Mutations in a nanobody designed against Sulfurivirga 7,8-dihydroneopterin aldolase

A tryptophan on a short helix was the most distinctive residue of the chosen site on 7,8-dihydroneopterin aldolase from Sulfurivirga, an enzyme of folate biosynthesis. Proline-containing strand and loop segments lay beside it. All structures and binding outcomes described here were computed, and none came from an assay.

Target sequence: MQAQTPMDRIFIEQLEVKCIIGILPWEKQVPQPLRFDIELLLPLRAAGEENDLSKTVDYAEVAQRIESLLSTPHELIETVAEKVCHALLSTYPAVQQVHLRVHKPAAVQAARSVGVEIWRGR

Starting nanobody (VHH): QVQLQESGGGLVQAGGSLTLSCAVSGLTYGALASGWFRQAPGKEREFVAAIYRNLGGAYYTDSVKGRFTISRDNAKNTVFLQMNSLKPEDTAVYYCAAVTYDSGSYLSERNAKEYWGQGTQVTVSS

Numbering was sequential along each chain rather than by an antibody scheme, and residues belong to the binder unless labelled as the target's. In the starting model, A33, F37, A50, Y52 and V99 surrounded that tryptophan, target W26. CDR2 extended across target P31 and P33, and CDR1 and CDR2 both reached target Q109. Each mutant was built from and compared with the best design up to that point, called the parent.

(1) When R53→K (CDR2) and Y106→W (CDR3) were introduced, the predicted complex was about as tight as before. R53 had rested against target Q109 and Y106 against target V108, whereas their replacements only grazed these residues. New hydrogen bonds to target Q109, from T100 and the G30 backbone, may have compensated. The parent was retained.

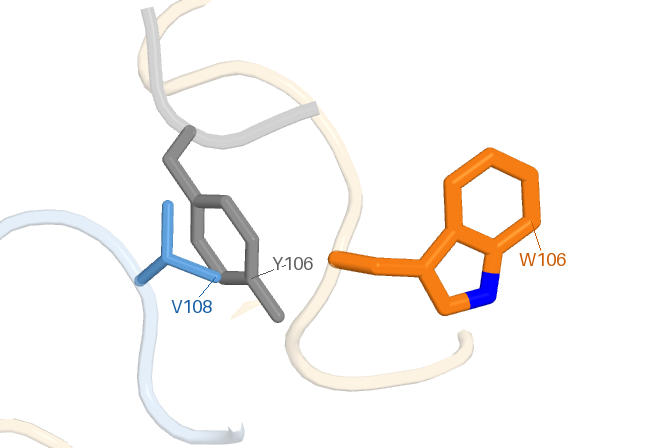
Y106→W near target V108, with the old binder overlaid on the new pose; in close-ups, old side chains are gray, new ones orange and target residues blue. The close-ups each come from a single predicted structure, whose polar contacts are dashed; the discussion ignores those that don't recur across predictions.

(2) The mutant carrying A33→S and S34→M (CDR1), R53→G (CDR2) and V99→A (CDR3) underperformed the parent in predicted binding and was discarded. It could not be placed reliably on the target. A33 and V99 had lain against target W26, S34 at its fringe, and R53 against target Q109. Reduced nonpolar cover for the tryptophan was one possible cause.

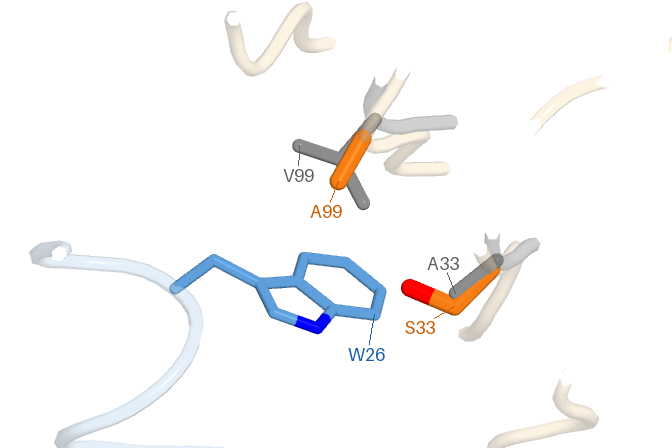
A33→S and V99→A beside target W26.

(3) With A33→Y alone in CDR1, predicted binding suffered, and the parent stood. The alanine had touched target W26, but the tyrosine mutant gave no trustworthy pose, leaving the reason unresolved.

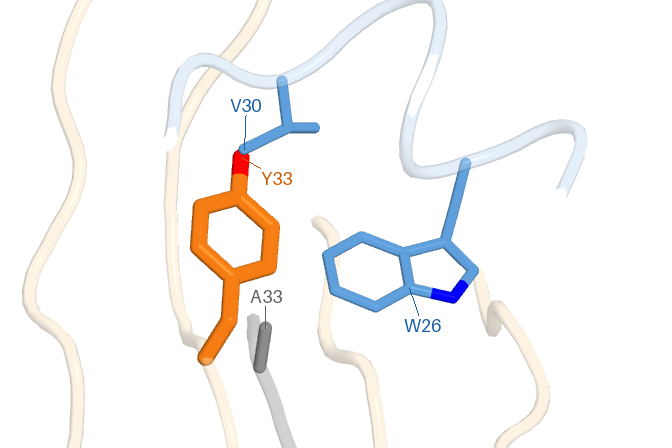
A33→Y with target W26 and V30.

(4) The A33→W (CDR1), Y59→V (CDR2) mutant was predicted to bind more strongly and became the parent. W33 contacted target V30 as well as W26, adding a broad nonpolar face. V59 kept the tyrosine's contacts with target K18 and P31 but not Q32 and P33. The pose shifted: L32 reached target W26, and the A58 backbone hydrogen-bonded to target K18. Meanwhile F37 left target W26, Y52 lost its hydrogen bond to that residue, and R53 left target Q109. Given mutant 3, bulk at position 33 was not sufficient; the indole, the smaller residue at 59 or their combination may have mattered.

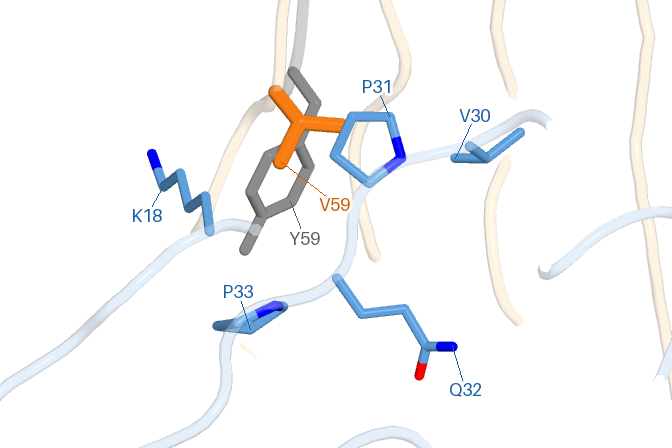
Y59→V with target K18, V30, P31, Q32 and P33.

(5) Introducing E109→A in CDR3 tightened the predicted complex, and the mutation was carried forward. The glutamate had lain against target L24, which the alanine scarcely reached. No contact was gained, so the benefit may have come from removing a charge beside a nonpolar side chain.

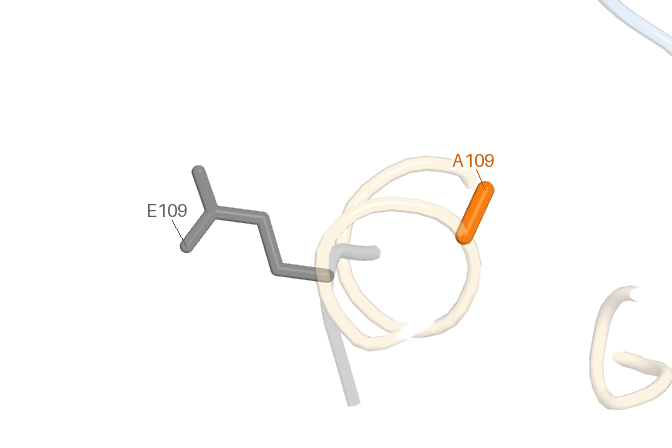
E109→A, with the old binder overlaid on the new pose and no target residue close enough to be drawn.

(6) A mutant combining Y29→V (CDR1), R53→K (CDR2), V99→E and R110→Y (both CDR3) fell short of the parent in predicted binding and was dropped. Positions 29, 53 and 110 had little or no target contact before or after. E99 remained against target W26, as the valine had been. Placing a carboxylate against the indole was a plausible cost, although it was not tested alone.

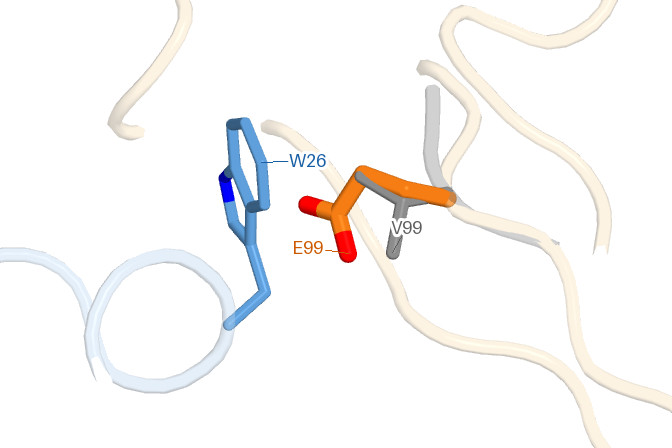
V99→E beside target W26.

(7) Predicted binding was essentially unaffected by L55→I (CDR2) with Y101→L (CDR3), and neither was kept. Isoleucine reproduced the leucine's contacts with target P33, P105 and A106, as suited a similar aliphatic residue. Y101 had touched target L24 and hydrogen-bonded to target W26; L101 instead bonded through its backbone to target Q109, perhaps an even exchange.

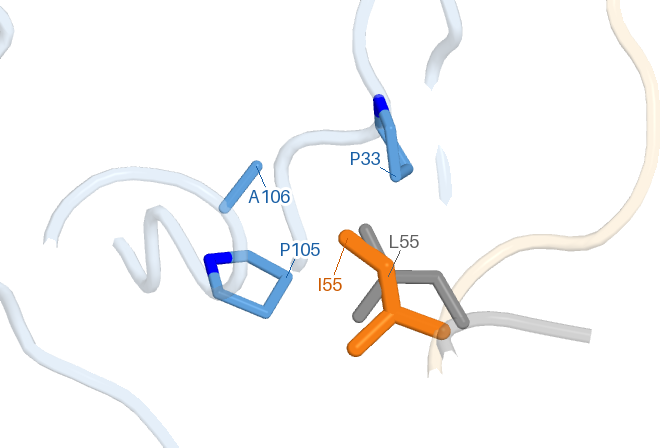
L55→I with target P33, P105 and A106.

(8) The V59→D mutant, altered in CDR2, was predicted to bind far less strongly than the parent and was rejected. Valine had sat against target K18 and P31, and no dependable pose emerged with aspartate. A nearby lysine might have seemed to invite an acid, but the result suggested a need for nonpolar contact with the proline ring and lysine stem.

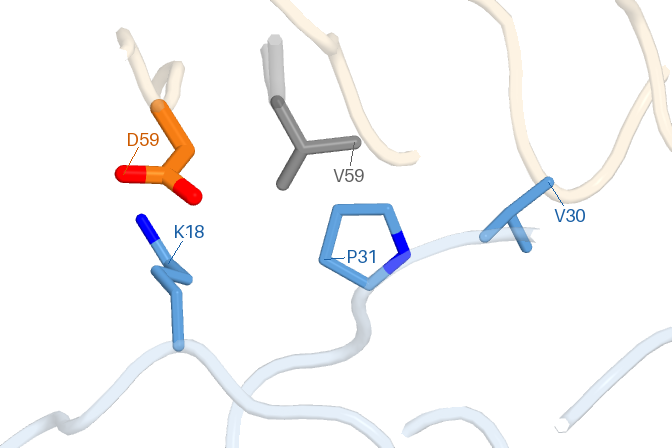
V59→D with target K18, V30 and P31.

(9) When G56→I (CDR2) and Y106→R (CDR3) were introduced, the predicted complex was tighter, and both passed to the new parent. Glycine had made no lasting contact. I56 settled against target P33, P105 and A106, and its backbone hydrogen-bonded to target R35. L55 withdrew from target P105, while R53 returned to Q109 and bonded to its backbone. Position 106 of the binder stayed clear of the target, making isoleucine on this nonpolar patch the likelier, though unproven, contributor.

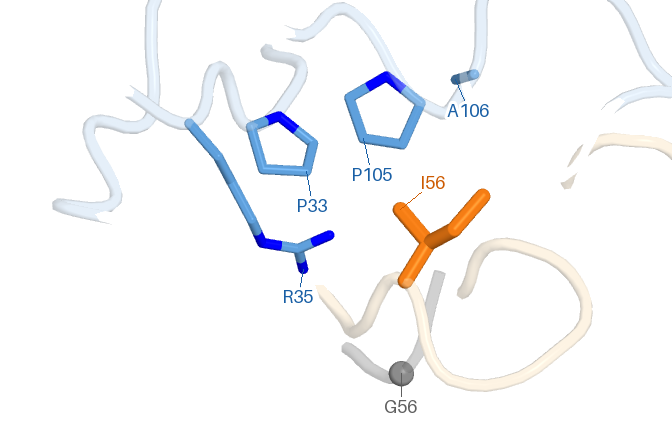
G56→I with target P33, R35, P105 and A106, the old binder overlaid on the new pose.

(10) The mutant carrying A112→S in CDR3 roughly matched the parent in predicted binding and was not adopted. Both small side chains only brushed target L24 and W26, consistent with a peripheral position. The hydrogen bond from T100 to target Q109 disappeared without evident cost.

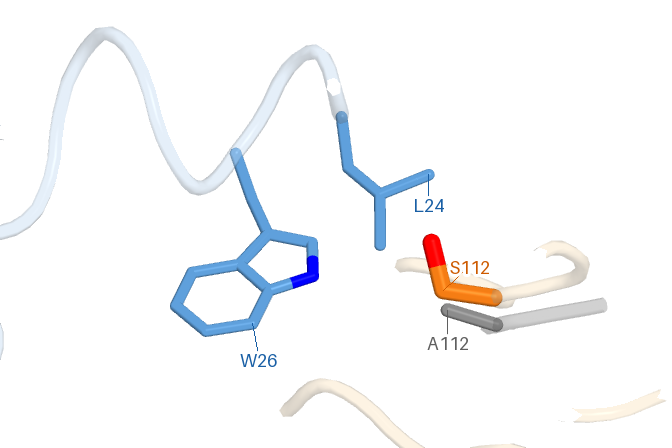
A112→S near target L24 and W26.

(11) With R53→P and I56→L in CDR2, predicted binding declined, so the parent remained. P53 lacked the arginine's contact and hydrogen bond with target Q109, and G30, T100 and Y101 also lost their bonds to it. L56 retained target P105 and A106 but lost P33 and the backbone bond to R35. Proline may have distorted the loop, or leucine may have fitted the patch less well.

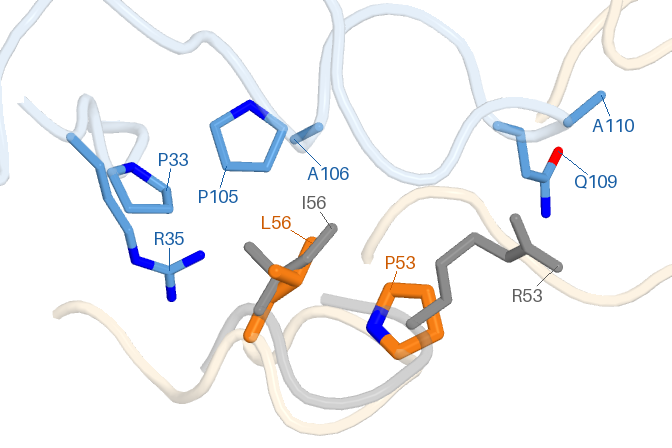
I56→L and R53→P with target P33, R35, P105, A106, Q109 and A110.

(12) The CDR2 mutant I56→D, V59→L was predicted to bind less strongly and was set aside. Aspartate made none of the isoleucine's contacts, in keeping with a poor match between a charge and a proline-lined surface. L59 met target Q32 and P33 instead of K18 and P31. In the shifted pose, L32 and W33 both left target W26, which new contacts from W33, F47 and E114 apparently did not offset.

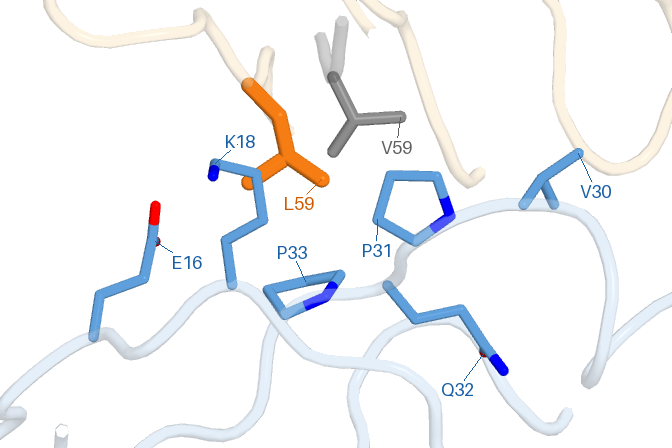
V59→L with target E16, K18, V30, P31, Q32 and P33.

(13) Introducing R53→A and L55→G (CDR2) with Y101→D and A112→S (CDR3) gave a tighter predicted complex, and this mutant became the parent. A53 gave up the arginine's interactions with target Q109, and G55 lost only a marginal contact with target R35. Y101 had bonded to target Q109 through its own backbone; D101 stayed against that residue and bonded to the target's backbone, a suitable partner for a short carboxylate. T100 lost its bond there. S112 remained peripheral and had been neutral alone, but the source of the gain was not isolated.

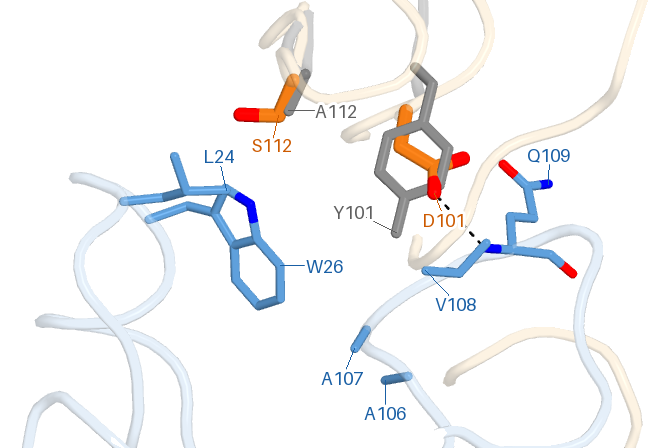
Y101→D and A112→S with target L24, W26, A106, A107, V108 and Q109.

(14) The mutant bearing W33→I (CDR1) and I56→M (CDR2) fell far below the parent in predicted binding and was not kept. I33 still touched target W26 but no longer reached V30. M56 covered target P33, P105 and A106 without the backbone bond to R35. Although E114 gained a hydrogen bond to the backbone of target W26, the result suggested that hydrophobicity alone could not replace side-chain shape at one or both positions.

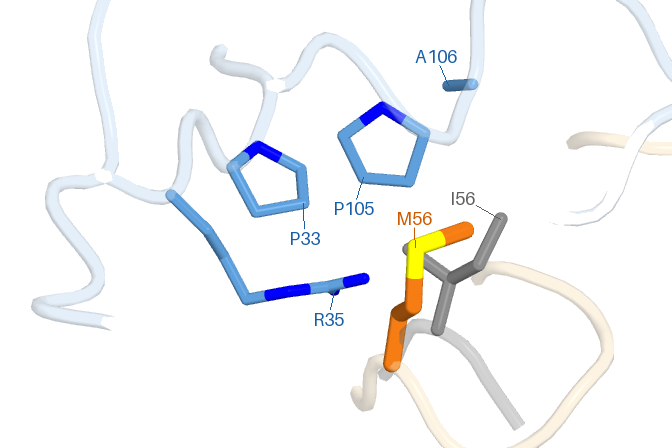
I56→M with target P33, R35, P105 and A106.

(15) Predicted binding suffered severely with L32→I (CDR1) and Y52→R (CDR2), and the parent was retained. L32 had contacted target W26, A106 and Q109. Y52 had lain among target W26, Q32, P33 and A106 while hydrogen-bonding to the P31 backbone. The mutant had no reliable pose; a flexible, charged arginine was probably ill suited to the ring's largely nonpolar surroundings.

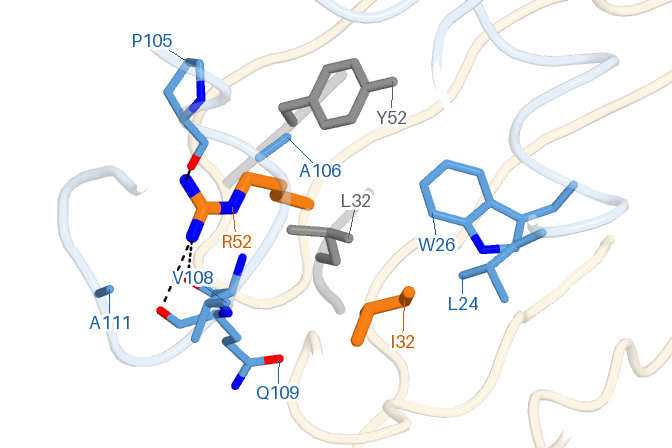
Y52→R and L32→I with target L24, W26, P105, A106, V108, Q109 and A111.

(16) The L32→I (CDR1), S112→L (CDR3) mutant was predicted to bind about as strongly as the parent, which stayed in place. I32 kept target W26 and Q109 but lost A106. L112 only skimmed target W26, much as the serine had, and D101 disengaged from target Q109. Tolerance of I32 here implicated Y52→R in the preceding loss.

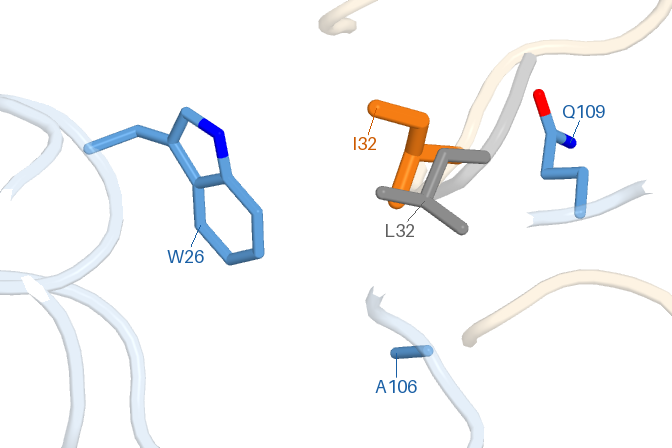
L32→I with target W26, A106 and Q109.

(17) When L32→F (CDR1) and Y52→I (CDR2) were introduced, the predicted complex was much weaker, and both were discarded. F32 preserved the leucine's contacts. I52, lacking both ring and hydroxyl, lost the hydrogen bond and merely grazed target P31 and A106. I56 also lost its bond to target R35, while N54 gained one to the backbone of target A111. The missing tyrosine was the more probable cause.

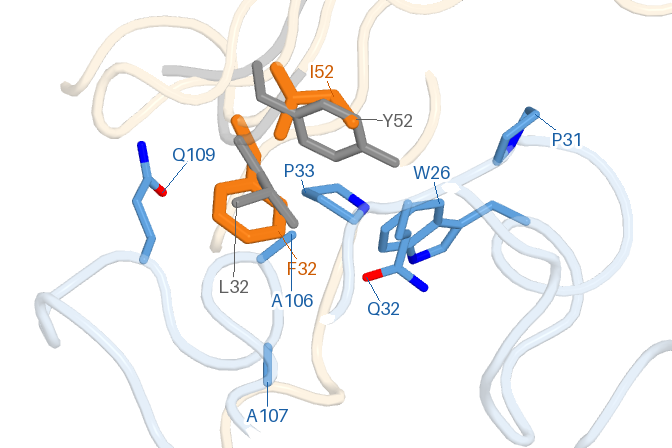
Y52→I and L32→F with target W26, P31, Q32, P33, A106, A107 and Q109.

(18) The mutant carrying Y52→N (CDR2) and E114→V (CDR3) greatly underperformed the parent in predicted binding and was rejected. No credible pose was obtained. E114 had been only marginally in touch with target P25 and W26, which again pointed to position 52. Asparagine could form hydrogen bonds but presumably lacked the tyrosine's reach and surface.

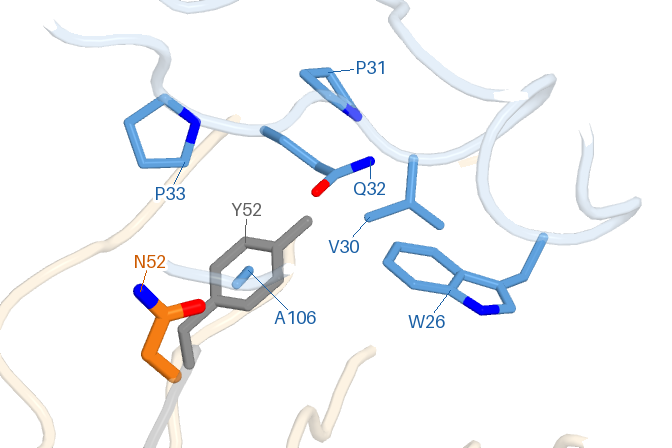
Y52→N with target W26, V30, P31, Q32, P33 and A106, the mutant overlaid on the earlier pose.

Mutant 13 was the best design overall, with a confidently modelled interface and far better predicted binding than the start. It carried A33→W, R53→A, L55→G, G56→I, Y59→V, Y101→D, Y106→R, E109→A and A112→S.

Final sequence: QVQLQESGGGLVQAGGSLTLSCAVSGLTYGALWSGWFRQAPGKEREFVAAIYANGIGAVYTDSVKGRFTISRDNAKNTVFLQMNSLKPEDTAVYYCAAVTDDSGSRLSARNSKEYWGQGTQVTVSS

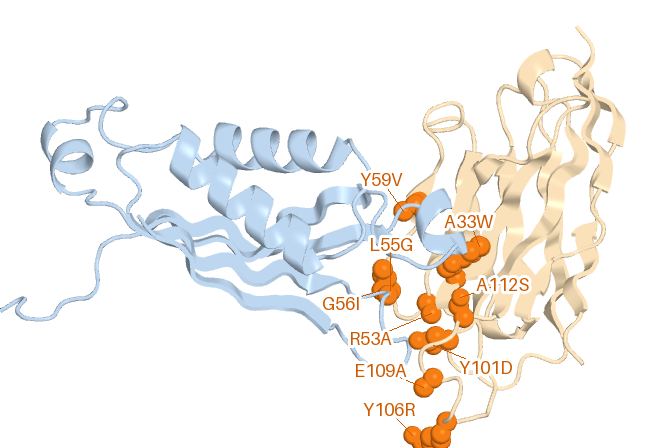
The final complex, with the target in pale blue, the binder in pale orange and side chains differing from the start as orange spheres.

The predictions favored nonpolar cover for target W26 and V30, supplied by W33 together with an aliphatic residue at 32, V99 and framework F37 and F47. They favored tyrosine at 52, combining a ring with a hydrogen bond to the target P31 backbone; every mutant replacing it was much worse, although each had a second mutation. Isoleucine at 56 suited the target P33, P105 and A106 patch, and valine at 59 suited target K18 and P31. Hydrogen bonds from the backbones of G30, I56 and A58 to target Q109, R35 and K18, respectively, and from D101 to the target Q109 backbone, completed the interface. Positions 53 and 55 could be small, and 112 tolerated variation. The predictions disfavored acids at 59 and 109 and, less certainly, charges at 52, 56 and 99, proline at 53, and tyrosine at 33 without an accompanying change.